# Designing an antibody against a fungal NADP-binding protein

The target is an NADP-binding protein from Dacryopinax primogenitus, possibly a single domain of it. The site spans helices, neighboring strands and loops, mixing hydrophobic and charged side chains.

Target sequence: MSEAQVWLVTGANSGFGKLMIELVLRRGGKCVATSIDPSALKPLEEAYRGSLLNLYLDVNNESEILAAFSEARETFGRVDVVFNNAGLLLRGVVESVPEATARKVFDVNFWGSTNVTKEAVRFFREVNGPKRGGKMVVVSSSSGIVAGPLFAHYAASKQAVEAVTVGMSKELKPEWNIQALSLSSHKNTCSTL

Starting antibody Fv, with heavy and light chains each numbered sequentially: VH: EVQLQQFGAELVKPGASVKISCKASGYIFLLYIMDWVKQSHGKSLEWIGDIFALVDFTVYNQKFKGKATLTVDKSSSTAYMELRSLTSEDTAIYYCAREGFFVSSHWGQGTSVTVSS VL: DIVMTQSPSSLSVSAGEKVTMSCKSSQSLDPVFYDNLNVAWYQQKPGQPPKLLISGGSNRASGVPDRFTGSGSGTDFTLTISSVQAEDLAVYYCQNNFTTPYTFGAGTKLELK

Structure prediction before any mutation:
């Protein structure tokens, strides 16, 4: 179907997420932009009034995930694509990174991403319905970083979310009309899982 | 390095359909948008629409809704445009172009479609 | 739809002369996120596909000579060729990159005397 798409993007305030928001809006699509800093998107709100919903979302907060999808339903009636992009980069020698810092990276990159994915699947099934379904893009490696010096915890968190995404994609039933996609720049691939 | 391969000519009858291909190489096909552009002889360029292969996100110029259908074959890195219910007004050169930095940076050589009875 | 109006429709000049051509949009193409204008310029030589010259209002594409300059703001944009060369014989198009449909102007044809 070639109709305009409604996207929900996490980590929309910078980087790849911000680029995706503008790409979708320029093409006449609609966006639910979510981030921990909605002020970064204020210029877009005027230019794209009626097509952009700009929300605060900390992906570590499950109630805020539910609220963001609820507002998406109220505003646009559906979400066709979830671009699951929020993440934290961590640089440090394994022996020296404080455990609390490493755990926070996993909270965002793994648990936050996983919880957004779970709510996306529920939304596609229950709000969009099986005829429409939906597409879920999980950013599993955004910088080409693999497990190497200084980035081991970051890489581990991204490999963890990739594994969960692959597992979850194999649990999806064909009749749900849900496509899971993993974007990994270190593999130079995007694959339907 | 970036190449967009189109075949040069199609001769078709009014009322028929034609499907034009654009085979891409030299870049990661799914990560870029493919634009399609019409140019009638001696006239300006008309943007038909584009497709973001990653998520099958297709946008059409309203003028071409119902006339053109854009698709991709991800396994062969090939974009397609089907034109239906052809009339003499559809006689033109049709270009594919890869969108880089929000503009069409690389263009195919075009496919000439001639509609005659 | 954003209408892109180019003038003049054609120019005839001698090699070495400076050429300026205009493109006007029906609404502002000023940037929202990026510093670049939402306008591009293309060159199309006889029998060839269009070639990107200028993106973002003023950024020369790779391999484009320094004699090509894009400028402007808001709704008024200009392509300037500082010293026309024989190989510059072409039609020049501006394009709206702000929102779909990504409309083109009617073109300015450059001819050499």
């Amino acid at each position: 179907m070639s109709e305009a798409q409604v996207w929900l993007v996490t980590g929309a305030n910078s980087g790849f997420g911000k680029l995706m928001i503008e790409l979708v809006l320029r093409r006449g699509g609609k966006c639910v932009a979510t981030s921990i800093d909605p002020s970064a998107l204020k210029p877009l709100e005027e230019a794209y009034r009626g097509s952009l919903l700009n929300l605060y979302l900390d992906v570590n907060n499950e109630s805020e995930i539910l609220a963001a999808f609820s507002e998406a339903r109220e505003t646009f009636g559906r979400v066709d694509v979830v671009f699951n992009n929020a993440g934290l980069l961590l640089r440090g020698v394994v022996e020296s990174v404080p455990e609390a810092t490493a755990r926070k990276v996993f909270d965002v990159n793994f648990w936050g991403s996983t919880n957004v994915t779970k709510e996306a699947v529920r939304f596609f099934r229950e709000v969009n319905g099986p005829k429409r379904g939906g597409k879920m893009v999980v950013v599993s490696s955004s910088s080409g970083i693999v497990a190497g010096p200084l980035f081991a915890h970051y890489a581990a968190s991204k490999q963890a979310v990739e594994a969960v995404t692959v597992g979850m994609s194999k649990e999806l039933k064909p009749e749900w009309n849900i496509q899971a996609l993993s974007l990994s720049s270190h593999k130079n691939t995007c694959s339907t899982l | 390095e970036v190449q967009l391969q189109q075949f040069g000519a199609e001769l078709v009858k009014p009322g028929a359909s034609v499907k034009i291909s654009c085979k891409a190489s030299g870049y990661i096909f799914l990560l870029y948008i493919m634009d399609w552009v019409k140019q009638s002889h001696g006239k300006s360029l008309e943007w038909i629409g584009d497709i973001f292969a990653l998520v099958d996100f297709t946008v059409y110029n309203q003028k071409f809704k119902g006339k053109a259908t854009l698709t991709v074959d991800k396994s062969s890195s090939t974009a397609y445009m089907e034109l239906r219910s052809l009339t003499s007004e559809d006689t033109a050169i049709y270009y594919c172009a890869r969108e880089g930095f929000f503009v069409s940076s690389h263009w195919g050589q075009g496919t000439s479609v001639t509609v005659s009875s | 739809d954003i209408v892109m109006t180019q003038s003049p429709s054609s120019l005839s000049v001698s090699a070495g002369e400076k050429v300026t051509m205009s493109c006007k949009s029906s609404q502002s193409l000023d940037p929202v996120f990026y510093d670049n204008l939402n306008v591009a310029w293309y060159q199309q030589k006889p029998g060839q596909p269009p070639k990107l010259l200028i993106s973002g209002g003023s950024n020369r594409a790779s391999g484009v000579p320094d004699r090509f300059t894009g400028s402007g703001s808001g709704t008024d944009f200009t392509l300037t060729i500082s010293s026309v060369q024989a190989e510059d014989l072409a039609v020049y198009y501006c394009q709206n990159n702000f929102t779909t449909p990504y409309t083109f102007g009617a073109g300015t044809k450059l001819e050499l005397k």

All structures and binding effects here are predicted by computation, not measured.

## The CDR3 loops and nearby CDR positions

What does heavy F102D, in CDR-H3, do in the opening round? It is expected to reduce affinity. F102 lies against the target's helical L19, L23 and R26, while the variant has no reliable pose. A short, charged side chain probably suits this leucine patch poorly.

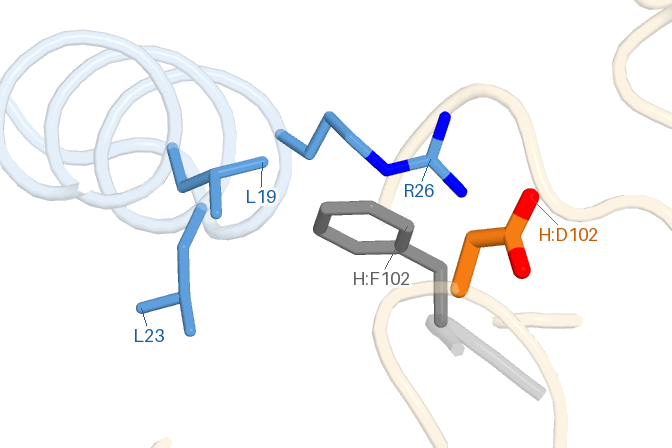
Heavy F102D near target L19, L23 and R26, with the old side chain gray, the new one orange and target residues blue. Each close-up shows one of several predicted models, with close polar atoms joined by dashes; some don't hold up in repeat predictions, and the text doesn't count them.

How does heavy D56T, in CDR-H2, fare? Affinity is expected to stay about the same. D56 forms a salt bridge with target K135, whereas threonine only grazes Q5 and K135, so that charge pair seems dispensable. The starting design remains the running best.

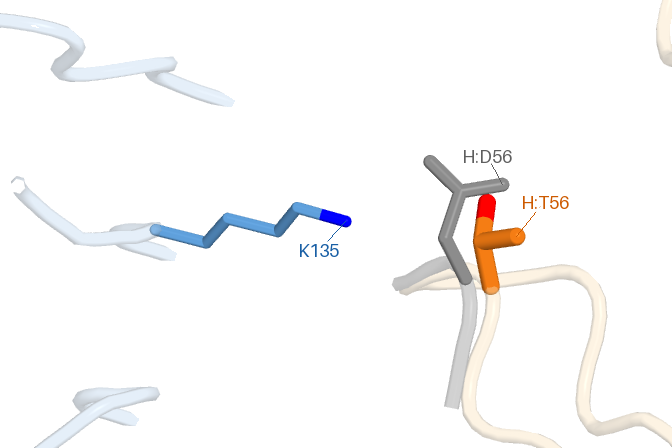
Heavy D56T beside target K135.

What follows from heavy Y32H + light Y102K, in CDR-H1 and CDR-L3? This variant is expected to be a stronger binder and becomes the running best. Neither residue at heavy 32 holds a steady contact, and light K102 gives up the tyrosine's hydrogen bond to the target R26 backbone. Heavy L54 gains target V137, but packing is lost elsewhere, so the contacts do not explain the gain.

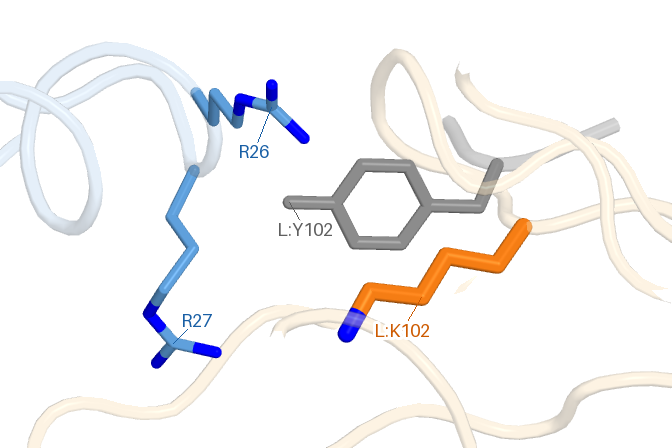
Light Y102K with target R26 and R27.

And heavy T58I + light T99R, in CDR-H2 and CDR-L3? The pair is expected to enhance affinity, and both edits are kept. Heavy 58 only brushes target R27 before and after. Light T99 grazes target R26, while the longer arginine hydrogen-bonds to the backbone of A47. That reach may help, though neither edit is tested alone.

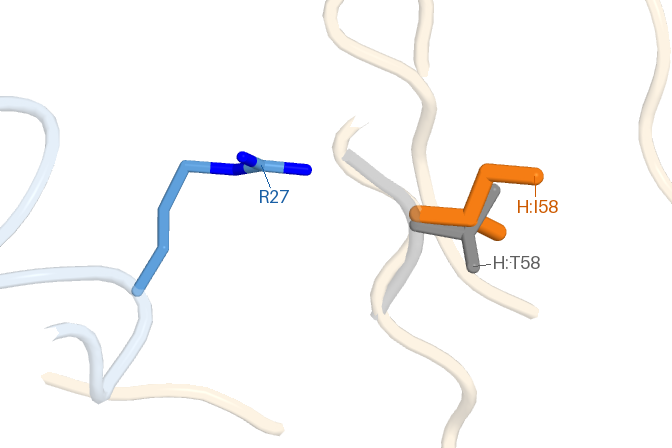
Heavy T58I next to target R27.

## The target's strands and the edges of the site

Where does heavy I28L + V55D, in CDR-H1 and CDR-H2, lead? No real change in affinity is expected, and the running best stands. L28 extends the isoleucine's contact with target N188 to S185 and T189. V55 rests on the target's strand residues W7, V81 and K135; aspartate lies against Q5 and W7 and hydrogen-bonds to W7. New contacts may offset the lost packing.

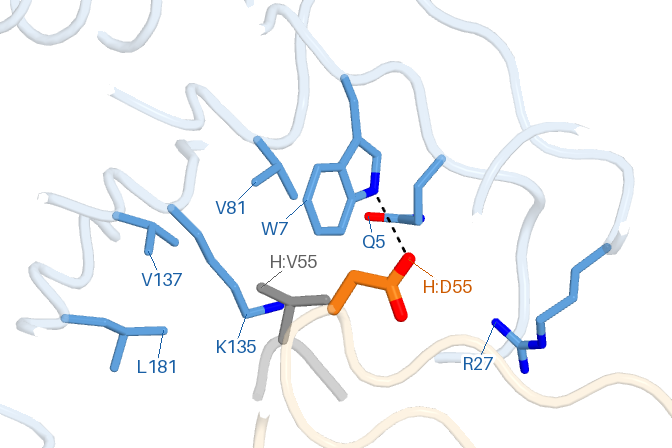
Heavy V55D among target Q5, W7, V81 and K135.

What about heavy F101L, in CDR-H3? The result is expected to be a stronger binder and is carried forward. Neither side chain touches the target steadily, so the contacts offer no explanation. An effect on the loop's shape is one possibility.

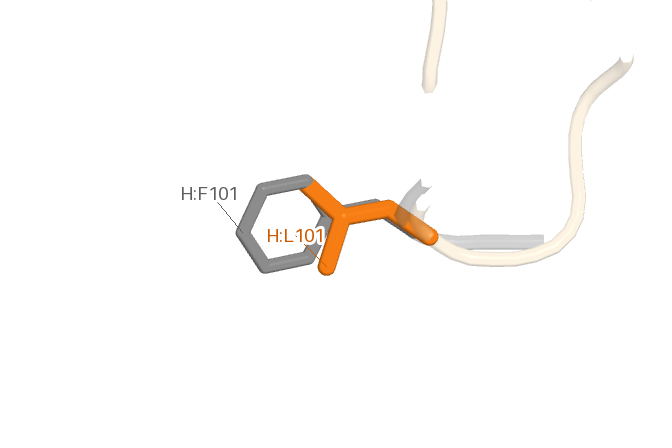
Heavy F101L, with no target residue close enough to draw.

How does heavy I28L + V59A compare? It is expected to be a weaker binder and is set aside. Position 28 still meets target N188, and position 59, in CDR-H2, still meets R27. Alanine offers less surface to the arginine's long side chain, a plausible but unisolated cause.

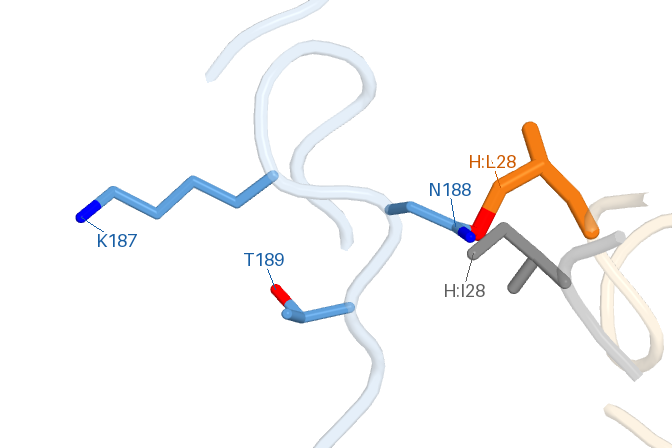
Heavy I28L near target K187, N188 and T189.

What is the effect of light F98L, in CDR-L3? Expected affinity is essentially unchanged, so the edit is not kept. Both side chains just skim target R26 and Y48. Light R99 loses its hydrogen bond to target A47 without evident cost, which cautions against crediting that bond for the earlier gain.

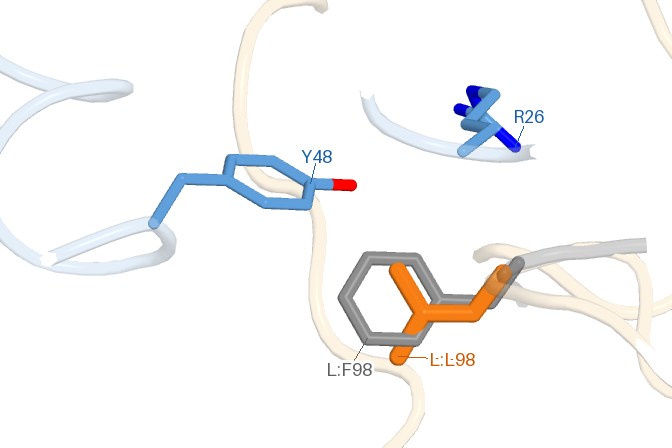
Light F98L beside target R26 and Y48.

## CDR-H2 and CDR-L1 around the helices

What comes of a round combining heavy V55H + V59E with light F33W + N38E? These edits are expected to reduce affinity greatly. No dependable pose emerges. In the running best, heavy V55 sits on the target's strands and V59 on R27, while in CDR-L1, light F33 covers target K18, E22, L41 and L44, and N38 hydrogen-bonds to R26. Added bulk or charge could disturb any of these, and the blame cannot be assigned.

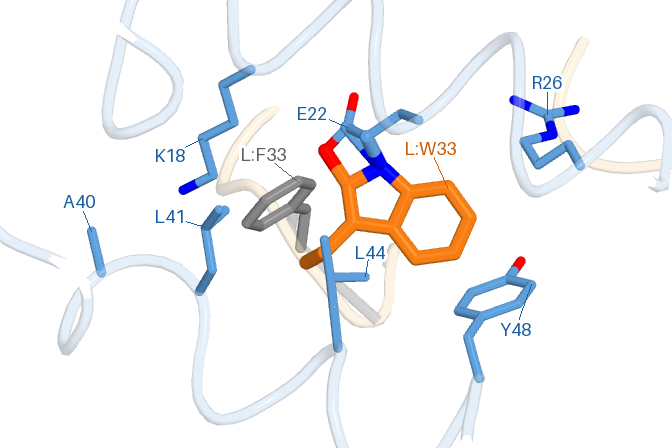
Light F33W with target K18, E22, L41 and L44.

How does heavy L30D + F57S turn out? It is expected to bind about as well as the running best, which stays. In CDR-H1, D30 loses the leucine's contact with target C190. In CDR-H2, F57 lies against target A4, Q5, V24 and R27. Serine sheds that packing but keeps the backbone hydrogen bond to R27 and adds another, perhaps compensating.

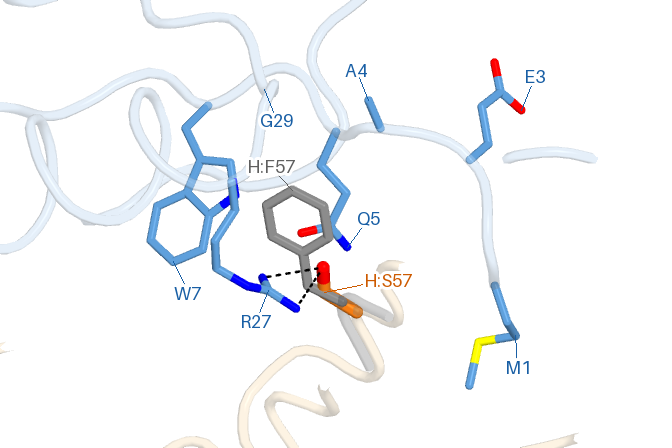
Heavy F57S near target A4, Q5 and R27.

What happens with heavy F52I, in CDR-H2? This design is expected to be a weaker binder and is dropped. F52 nestles against target W7, M20 and L23, whereas isoleucine meets R27 instead. Branching close to the backbone may keep it from reaching that hydrophobic patch.

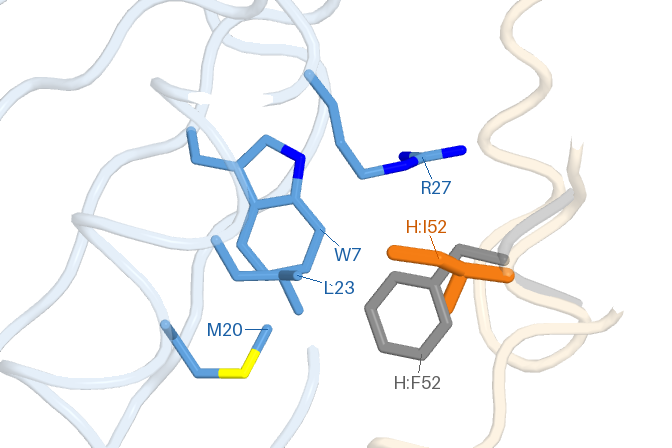
Heavy F52I among target W7, M20, L23 and R27.

And heavy I28D + L31I + F52L together with light F33L? The combination is expected to enhance affinity and becomes the running best. Heavy D28 leaves target N188 and only grazes L183 and S184, while I31 keeps L183 and adds F16. Heavy L52 loses M20 and L23 but, unlike isoleucine, retains W7. Light L33 trades target L41 for P43. Broader hydrophobic contact at heavy 31 may contribute, but this round isolates no edit.

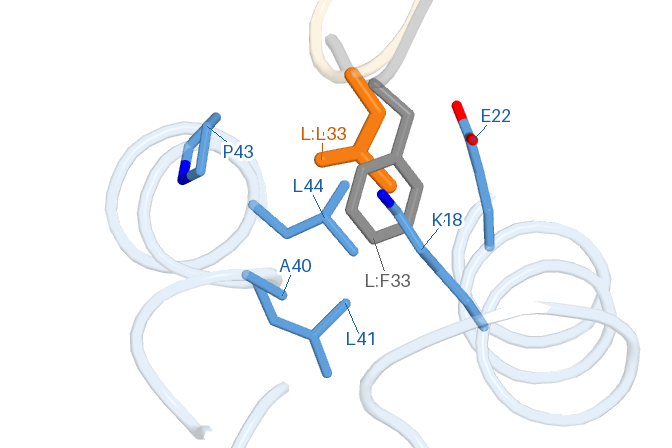
Light F33L with target K18, E22, L41, P43 and L44.

What does heavy F57L do? It is expected to reduce affinity, so F57 stays. Leucine keeps target Q5 and R27, including the backbone hydrogen bond, but loses W7 and V24. It seems to offer neither the ring's reach nor serine's extra hydrogen bond.

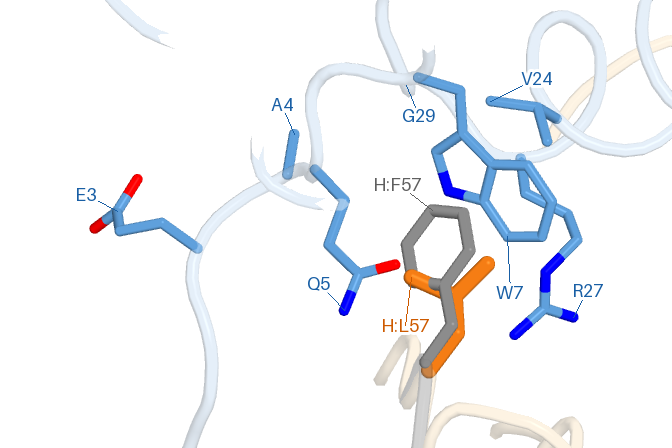
Heavy F57L near target Q5, W7, V24 and R27.

How about heavy R98S + light L33F? Little change in affinity is expected, and the running best holds. Heavy 98, at the base of CDR-H3, has no steady contact either way. Light F33 keeps target K18, E22 and L44 but loses P43. Either hydrophobic side chain seems acceptable there, although the paired edit could mask a difference.

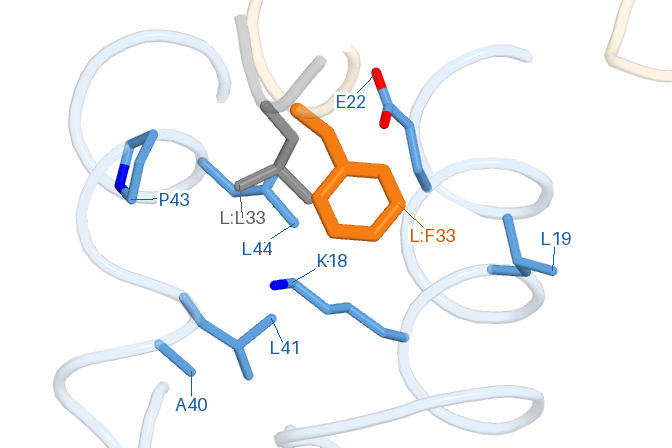
Light L33F beside target K18, E22, P43 and L44.

What results from heavy D50W + V55Q, both in CDR-H2? The variant is expected to be a much weaker binder and is discarded. It has no trustworthy pose. Tryptophan cannot replace D50's salt bridge to target R27, and glutamine puts a longer, polar group where V55 meets W7, V81 and K135. Either could be responsible.

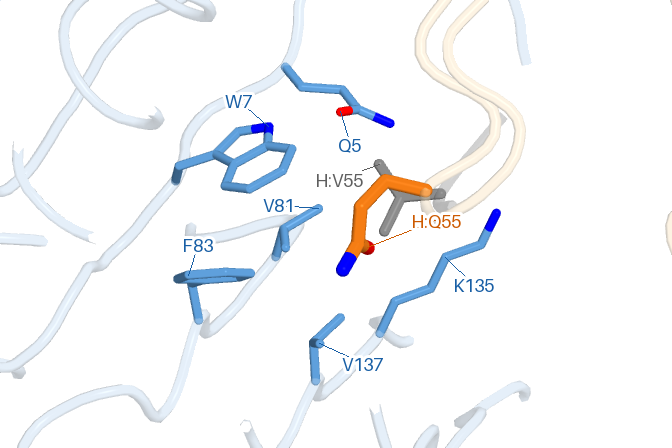
Heavy V55Q laid onto the earlier design's pose, with target W7, V81 and K135.

How does heavy V55P + F57L + R98L with light Y34F fare? It is expected to reduce affinity sharply and is not kept. The pose shifts. Heavy P55 stays on the target's strands but loses the backbone hydrogen bond to Q5, L57 leaves R27 and touches only W7, and L98 makes no steady contact. Light F34 only skims target E22, against which the tyrosine packed. F57L is unfavorable alone, but the other edits may add to the loss.

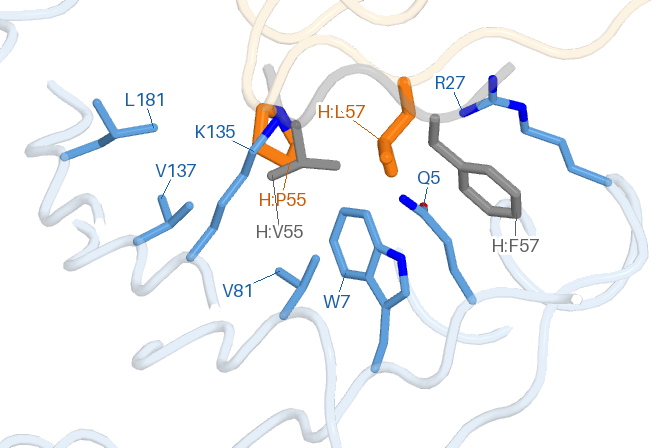
Heavy V55P + F57L near target Q5, W7, R27, V81 and K135.

## The whole interface

The best design overall carries heavy I28D + L31I + Y32H + F52L + T58I + F101L and light F33L + T99R + Y102K. It is expected to be a much stronger binder than the start, and its interface is predicted with confidence.

Final sequence: VH: EVQLQQFGAELVKPGASVKISCKASGYDFLIHIMDWVKQSHGKSLEWIGDILALVDFIVYNQKFKGKATLTVDKSSSTAYMELRSLTSEDTAIYYCAREGLFVSSHWGQGTSVTVSS VL: DIVMTQSPSSLSVSAGEKVTMSCKSSQSLDPVLYDNLNVAWYQQKPGQPPKLLISGGSNRASGVPDRFTGSGSGTDFTLTISSVQAEDLAVYYCQNNFRTPKTFGAGTKLELK

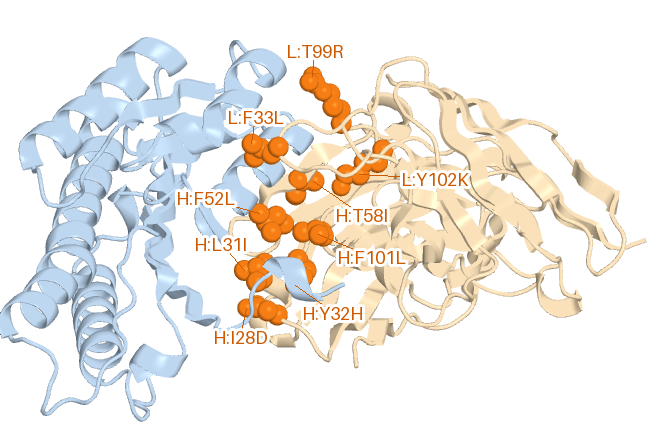
The final complex, with the target pale blue, the binder pale orange and side chains that differ from the start as orange spheres.

The predictions favor a binder that surrounds target R26 and R27 with polar partners. Heavy D50 supplies a negative charge for R27, heavy F57 bonds to it through the backbone, and light N38, N97 and T100 hydrogen-bond to R26.

Around them, the predictions favor hydrophobic side chains: heavy F102 on target L19 and L23, heavy I31 on F16 and L183, heavy L52, V55 and F57 around W7, and leucine or phenylalanine at light 33 near L44. The salt bridge to target K135 appears optional.

They argue against aspartate at heavy 102, isoleucine at heavy 52 and leucine at heavy 57. Replacing heavy D50 or V59, or putting histidine, glutamine or proline at heavy 55, also looks risky, though that evidence comes only from combined edits.